# Minibinder mutations at the FKBP-type domain of FkpA

The target was the FKBP-type domain of FkpA, a peptidyl-prolyl cis-trans isomerase from *Buchnera aphidicola* subsp. *Schizaphis graminum*. Its site comprised an exposed β-strand and the neighbouring helices and loops. All structures and binding effects described here, however plausible, were computed rather than measured.

Target sequence: NAEITVHYKGSLINGTEFDSSYKRGKPITLMLKDVILGWQEGLKYIKKGGKIKLIIPPNLGYGSNRINEIPANSILIFDIELLDIKNI

Starting binder (91 residues): QNYPIDIDYDPEDGDVDVDIEGFPPNEVKQLKEQLKEALKYLDDDDGEVNILFSLVSEDGDEEIIYDLRLKLKNGKITKSKLREIKKRRLQ

Here is the predicted structure of the unmutated complex.
Amino acid sequence: NAEITVHYKGSLINGTEFDSSYKRGKPITLMLKDVILGWQEGLKYIKKGGKIKLIIPPNLGYGSNRINEIPANSILIFDIELLDIKNI
Amino acid sequence: QNYPIDIDYDPEDGDVDVDIEGFPPNEVKQLKEQLKEALKYLDDDDGEVNILFSLVSEDGDEEIIYDLRLKLKNGKITKSKLREIKKRRLQ
């Protein structure tokens, strides 16, 4: 049961950025179990202080549903900086 | 479950050659198609990129999730490792 604190940027394969904690000016803290499956699997590969670029197929992202400016069946590109991770 | 994989990506013209042993033929096709799309959008930053694949088993009953870990230097792939990380029943 892990809580993660990250800075991140999310974009589509056409280059459109749909989300950014950097633009909001602060990192975000989330429970690992609540993030998309692509994050859950991908973040296994880094430790506190690490960075990773994840390219995530729709089935491990938001699937066939349109989510705001993210079209259905989108490949997601996330750049993630893991600032902290805690077991709780 | 690691798979021996050799990826020859030419960033200048975007061509991708993949050589992989022991992989089911239908899944190889799905992998090559998804990888070709994913590699078009790599930036030229050094570092590691994890590309996740959701492929369908030959009989159509399972989704198999693979992780391809790439190490990039000067816009070129210097290391690649493909691993099956999860399998789940569809429906």

In the starting model, binder strand 3 paired through its backbone with target K53 and I55. Binder helix 1 lay against target I13 and I55, while strands 4 and 5 reached target E41, Y45, N59 and L60. Each round mutated the best binder so far, termed the reference.

## Round 1: L52M+I85L

Following L52M+I85L, the complex showed impaired predicted binding. On binder strand 3, M52 kept the leucine's contacts with target G38 and L60 and added L54 and P57. On strand 5, L85 packed against target E41, as isoleucine had. These contacts did not explain the decline, and the pair was discarded.

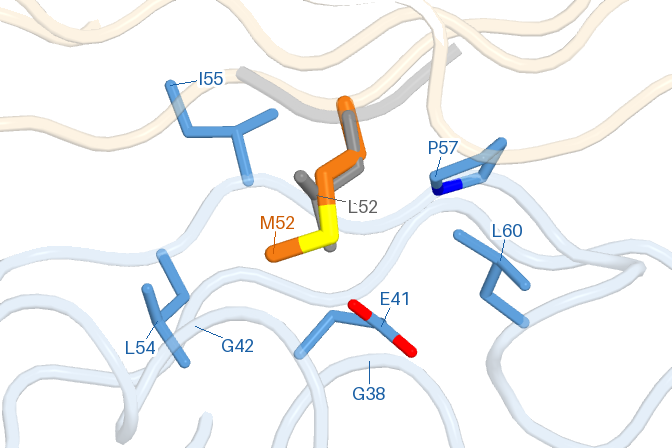
L52M near target G38, L54, P57 and L60, with the old side chain gray, the new one orange and target residues blue. Dashes in these pictures mark polar contacts in a single prediction; a bond that most other predictions lack is treated as absent in the text.

## Round 2: D67S

Predicted affinity increased following D67S, which entered the reference. On binder strand 4, D67 had hydrogen-bonded to and packed against target Y45, which serine only grazed. Binder R69 now packed on that ring, and binder E48 gained a backbone hydrogen bond with target K53. Removing a charge beside the aromatic ring may have let the surfaces settle together.

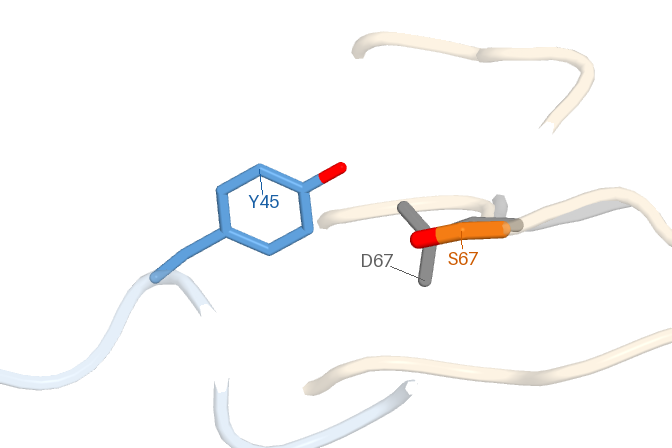
D67S beside target Y45.

## Round 3: D44E+E63L

With D44E+E63L applied, binding was expected to weaken sharply, and neither was kept. Binder loop residue 44 retained its salt bridge to target K53 and stayed near the like-charged D79. On strand 4, leucine could not reproduce the hydrogen bond from E63 to target N59. That loss may have contributed, but the mutations were not separated.

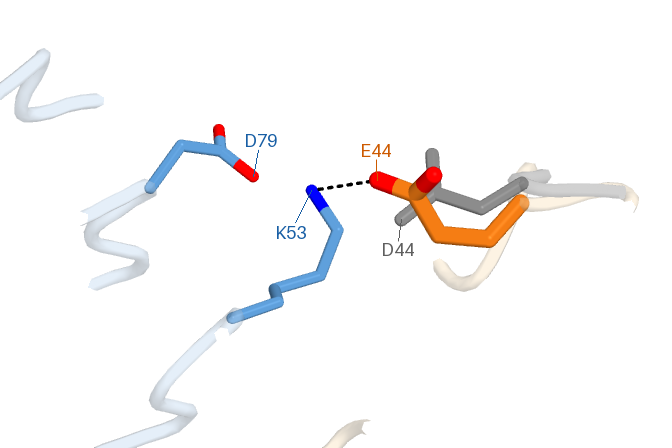
D44E with target K53 and D79.

## Round 4: F53P

The F53P variant was predicted to perform far worse than the reference and was dropped. Neither residue at this strand 3 position made steady target contact, although binder R83 lost its packing on target Y45. Proline lacks a backbone NH and removed a large hydrophobic ring, so it may have disturbed the sheet supporting the interface.

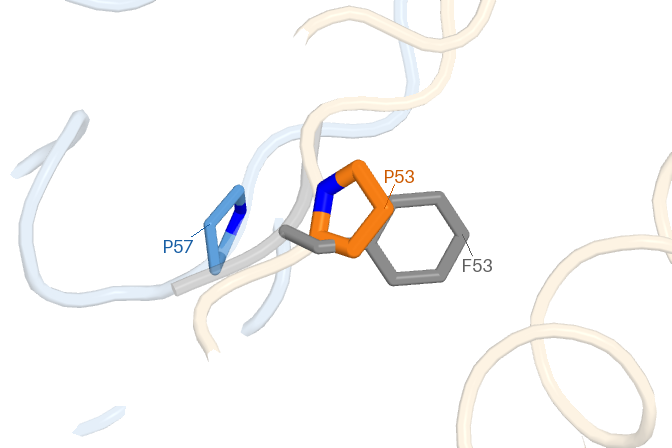
F53P near target P57.

## Round 5: E63D

Predicted affinity was essentially unaltered by E63D, so the reference stood. The shorter carboxylate still hydrogen-bonded to target N59, suggesting that either acid could reach this partner.

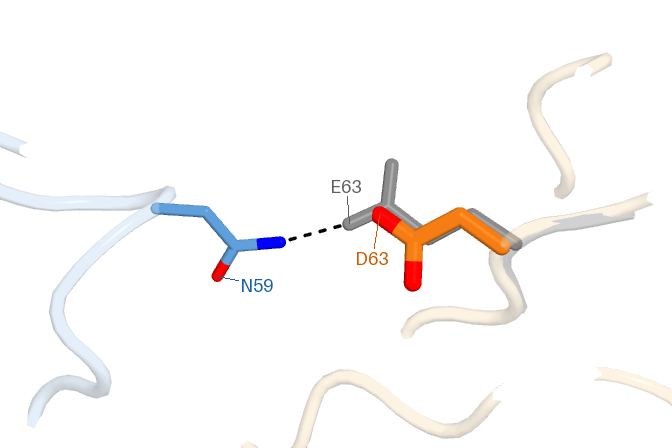
E63D beside target N59.

## Round 6: L52M

L52M alone was a predicted improvement and was carried forward. Binder M52 extended the leucine's packing on target G38 and L60 to E41, L54 and P57, probably because its flexible, unbranched chain could follow the surface between helix and strand. Binder R83 also exchanged packing on target Y45 for a salt bridge to E41. The result cast suspicion on I85L in round 1, although that round also lacked D67S.

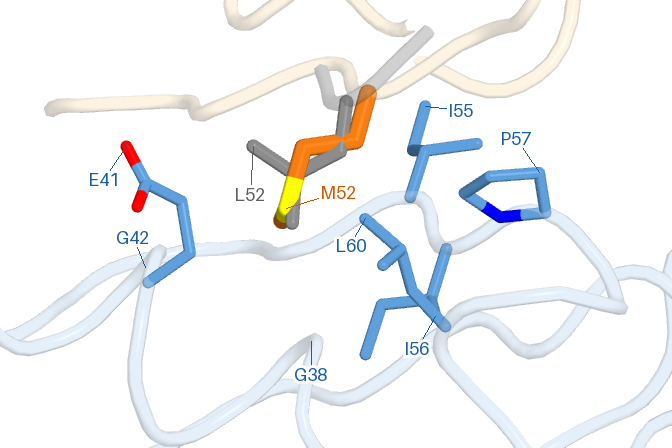
L52M among target G38, E41, P57 and L60.

## Round 7: E48K

Following E48K, modelled binding was impaired, and the reference was retained. On binder strand 3, lysine kept the backbone bond to target K53 and added contacts with Y45 and I52. However, binder Y41 lost its packing on target I13 and I77, and binder D44 lost its salt bridge to K53. These losses may have outweighed the gains.

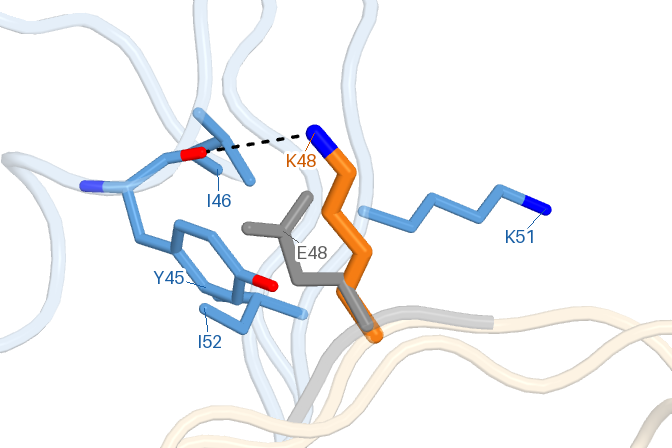
E48K near target Y45, I46, K51 and I52.

## Round 8: F53A+R83I

Predicted affinity fell steeply following F53A+R83I, and both were discarded. Binder F53 had only brushed target P57, and alanine made no steady contact. On strand 5, I83 packed on target Y45 but gave up the arginine's salt bridge to E41. Either loss could have mattered, though a structural role for F53 would also fit round 4.

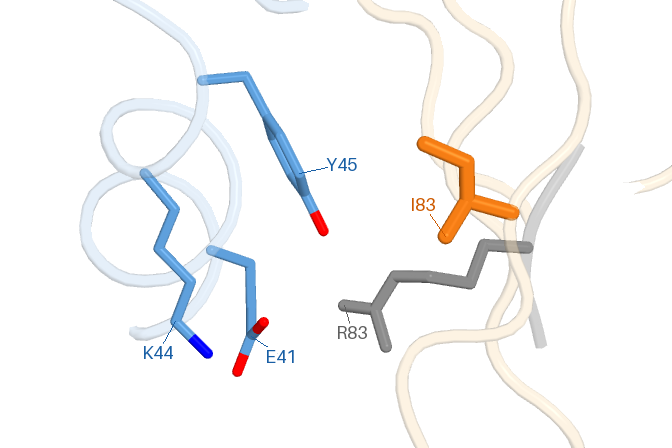
R83I near target E41, K44 and Y45.

## Round 9: R88K

With R88K applied, binding was expected to persist about unchanged, and the mutation was not adopted. This strand 5 substitution conserved the charge, and neither residue engaged the target steadily.

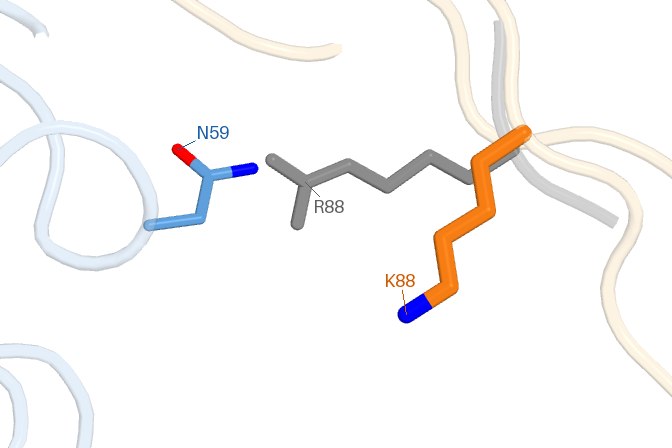
R88K shown with target N59.

## Round 10: M52I

The M52I variant performed far worse than the reference in the prediction and was set aside. Binder I52 kept the backbone bond to target I55 and packing on P57 and L60, but lost G38, E41 and L54. The salt bridge from binder R83 to target E41 also disappeared. The shorter, β-branched chain apparently could not span the same surface.

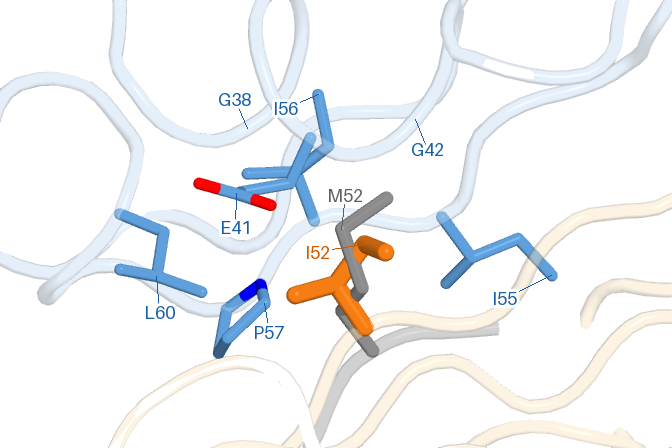
M52I among target G38, E41, P57 and L60.

## Round 11: D43E+V49P

Predicted affinity was compromised by D43E+V49P, and neither was retained. Binder loop residue 43 lost its marginal contact with target K53, while P49 on strand 3 still packed there. The binder shifted, losing both the D44 salt bridge and the E48 backbone bond to target K53. Proline may have distorted the pairing strand, but its effect was not isolated.

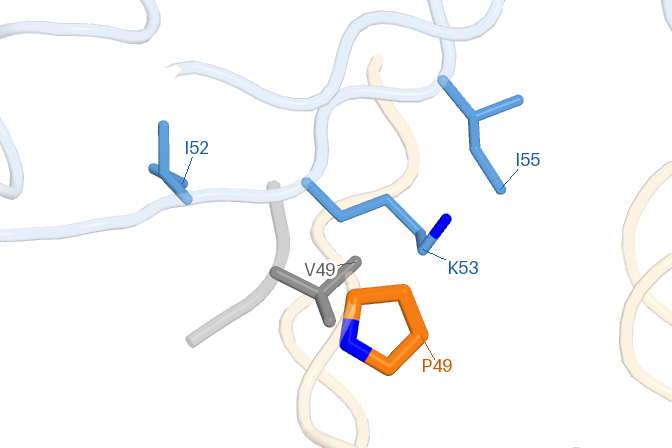
V49P near target I52, K53 and I55.

## Round 12: N50A

N50A was computed to be a neutral change and was not kept. Alanine preserved this strand 3 position's backbone bonds to target K53 and I55 and added packing on Y45. The backbone thus seemed to matter more here than the side-chain amide.

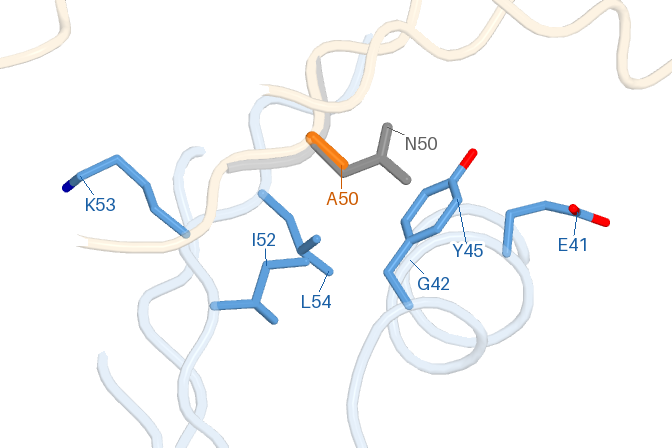
N50A near target G42, Y45, I52 and K53.

## Round 13: Y41L+R69L

Following Y41L+R69L, the complex showed improved predicted binding, and both entered the reference. On binder helix 1, L41 packed on target I13, I55 and I77, as tyrosine had. On strand 4, L69 took over the arginine's contact with target Y45, and nearby S67 gained a hydrogen bond to target E41. Leucine plausibly suited both hydrophobic surfaces, but neither mutation could be credited alone.

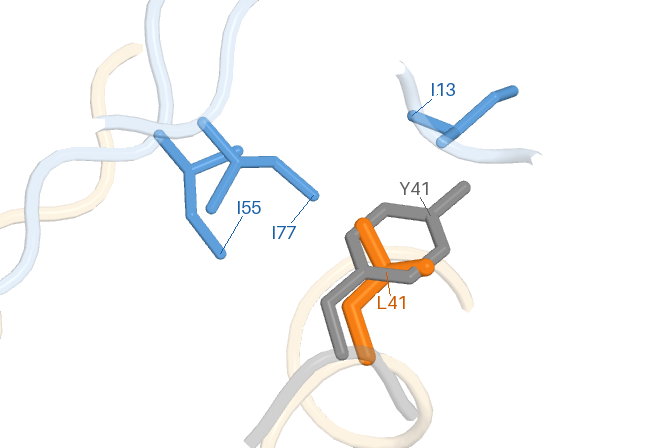
Y41L against target I13, I55 and I77.

## Round 14: S54P

Predicted affinity was maintained following S54P, leaving the reference unchanged. On binder strand 3, proline traded the serine's hydrogen bond to target N59 for packing on P57, perhaps an even exchange. Binder D44 also lost its salt bridge to target K53, which therefore seemed dispensable in this setting.

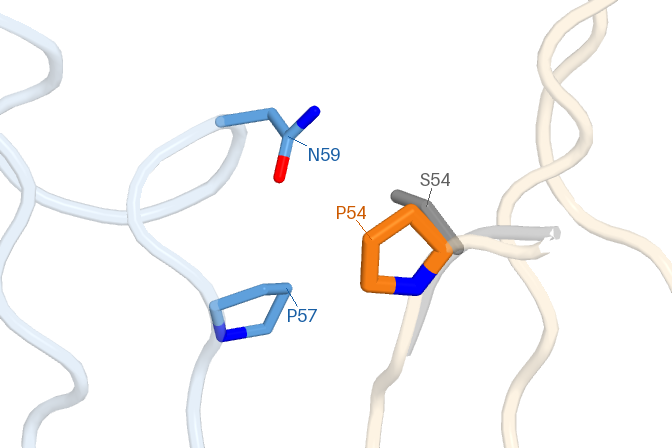
S54P beside target P57 and N59.

## Round 15: M52I

When M52I was applied to the updated reference, binding was again expected to weaken sharply, and methionine stayed. Isoleucine kept its packing on target G38 and P57 but lost E41, L54, I56 and L60. Binder S67 and R83 also lost their bonds to target E41, consistent with methionine's reach supporting the surrounding interface.

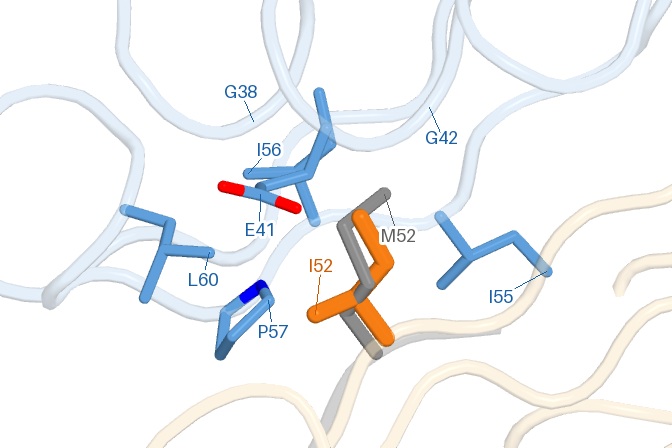
M52I near target G38, E41, I56, P57 and L60.

## Round 16: M52F

The M52F variant was predicted to perform worse than the reference and was discarded. The binder's new ring packed on target E41, G42, P57 and L60 but missed G38, L54 and I56. Its rigid bulk apparently fitted less well than a flexible chain.

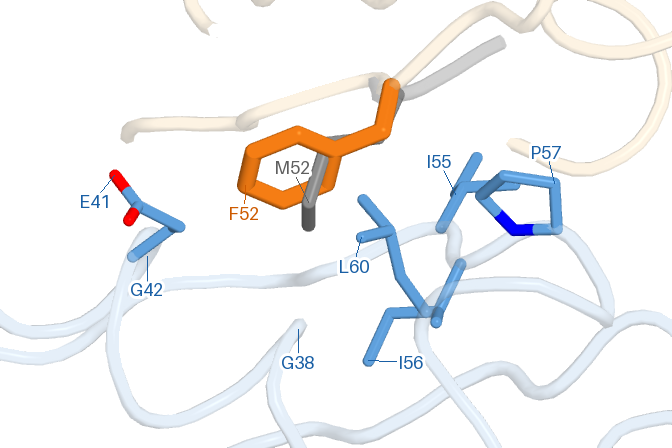
M52F among target G38, E41, G42, P57 and L60.

## Round 17: G47M+L72I

Predicted affinity was compromised by G47M+L72I, and neither was adopted. On binder strand 3, M47 added packing on target K53, while position 72 on strand 4 remained without steady contact. Binder D44 lost its salt bridge to target K53, and binder N50 its packing on Y45. Methionine may have crowded the lysine, but an internal effect of either mutation was also possible.

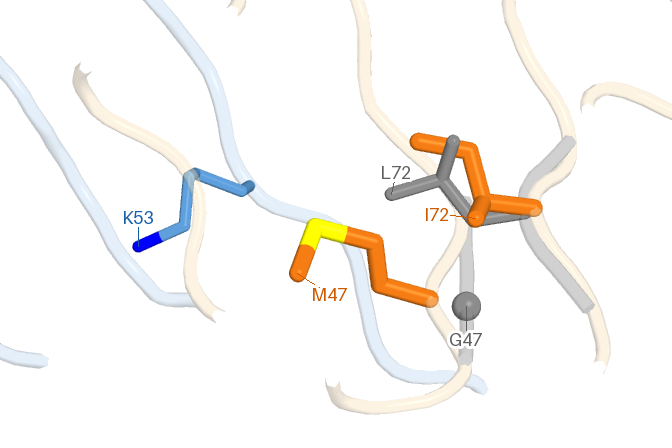
G47M+L72I shown with target K53.

## Final design

The best design came from round 13 and carried Y41L+L52M+D67S+R69L. It was predicted to bind far better than the starting binder, with a confidently modelled interface.

Final sequence: QNYPIDIDYDPEDGDVDVDIEGFPPNEVKQLKEQLKEALKLLDDDDGEVNIMFSLVSEDGDEEIIYSLLLKLKNGKITKSKLREIKKRRLQ

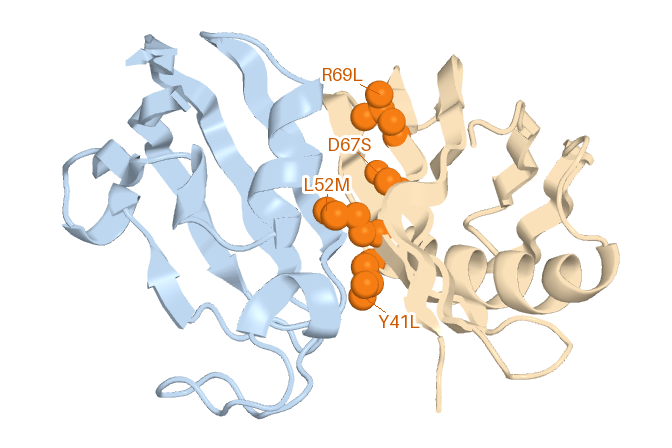
The final complex, with the target pale blue, the binder pale orange and the side chains that differ from the start as orange spheres.

## What the predictions favored

The predictions favored an interface built on backbone pairing of binder residues 48, 50 and 52 with target K53 and I55. Position 52 called for a long, flexible hydrophobic side chain spanning target G38, E41, L54, I56, P57 and L60, with methionine preferred to leucine, phenylalanine and especially isoleucine.

Around this centre, the favored binder placed leucines at 41, against target I13, I55 and I77, and at 69, against Y45, although these were only tested together. A small, neutral serine was preferred to aspartate at 67, and R83 paired with target E41. Either acid served at 63, opposite target N59, while N50A, S54P and R88K were tolerated.

The predictions argued against lysine at binder position 48 and against replacing F53, which probably supported the fold. Proline at 49, methionine at 47, leucine at 63 or 85 and isoleucine at 83 also warranted caution, though each appeared only within an unfavorable pair.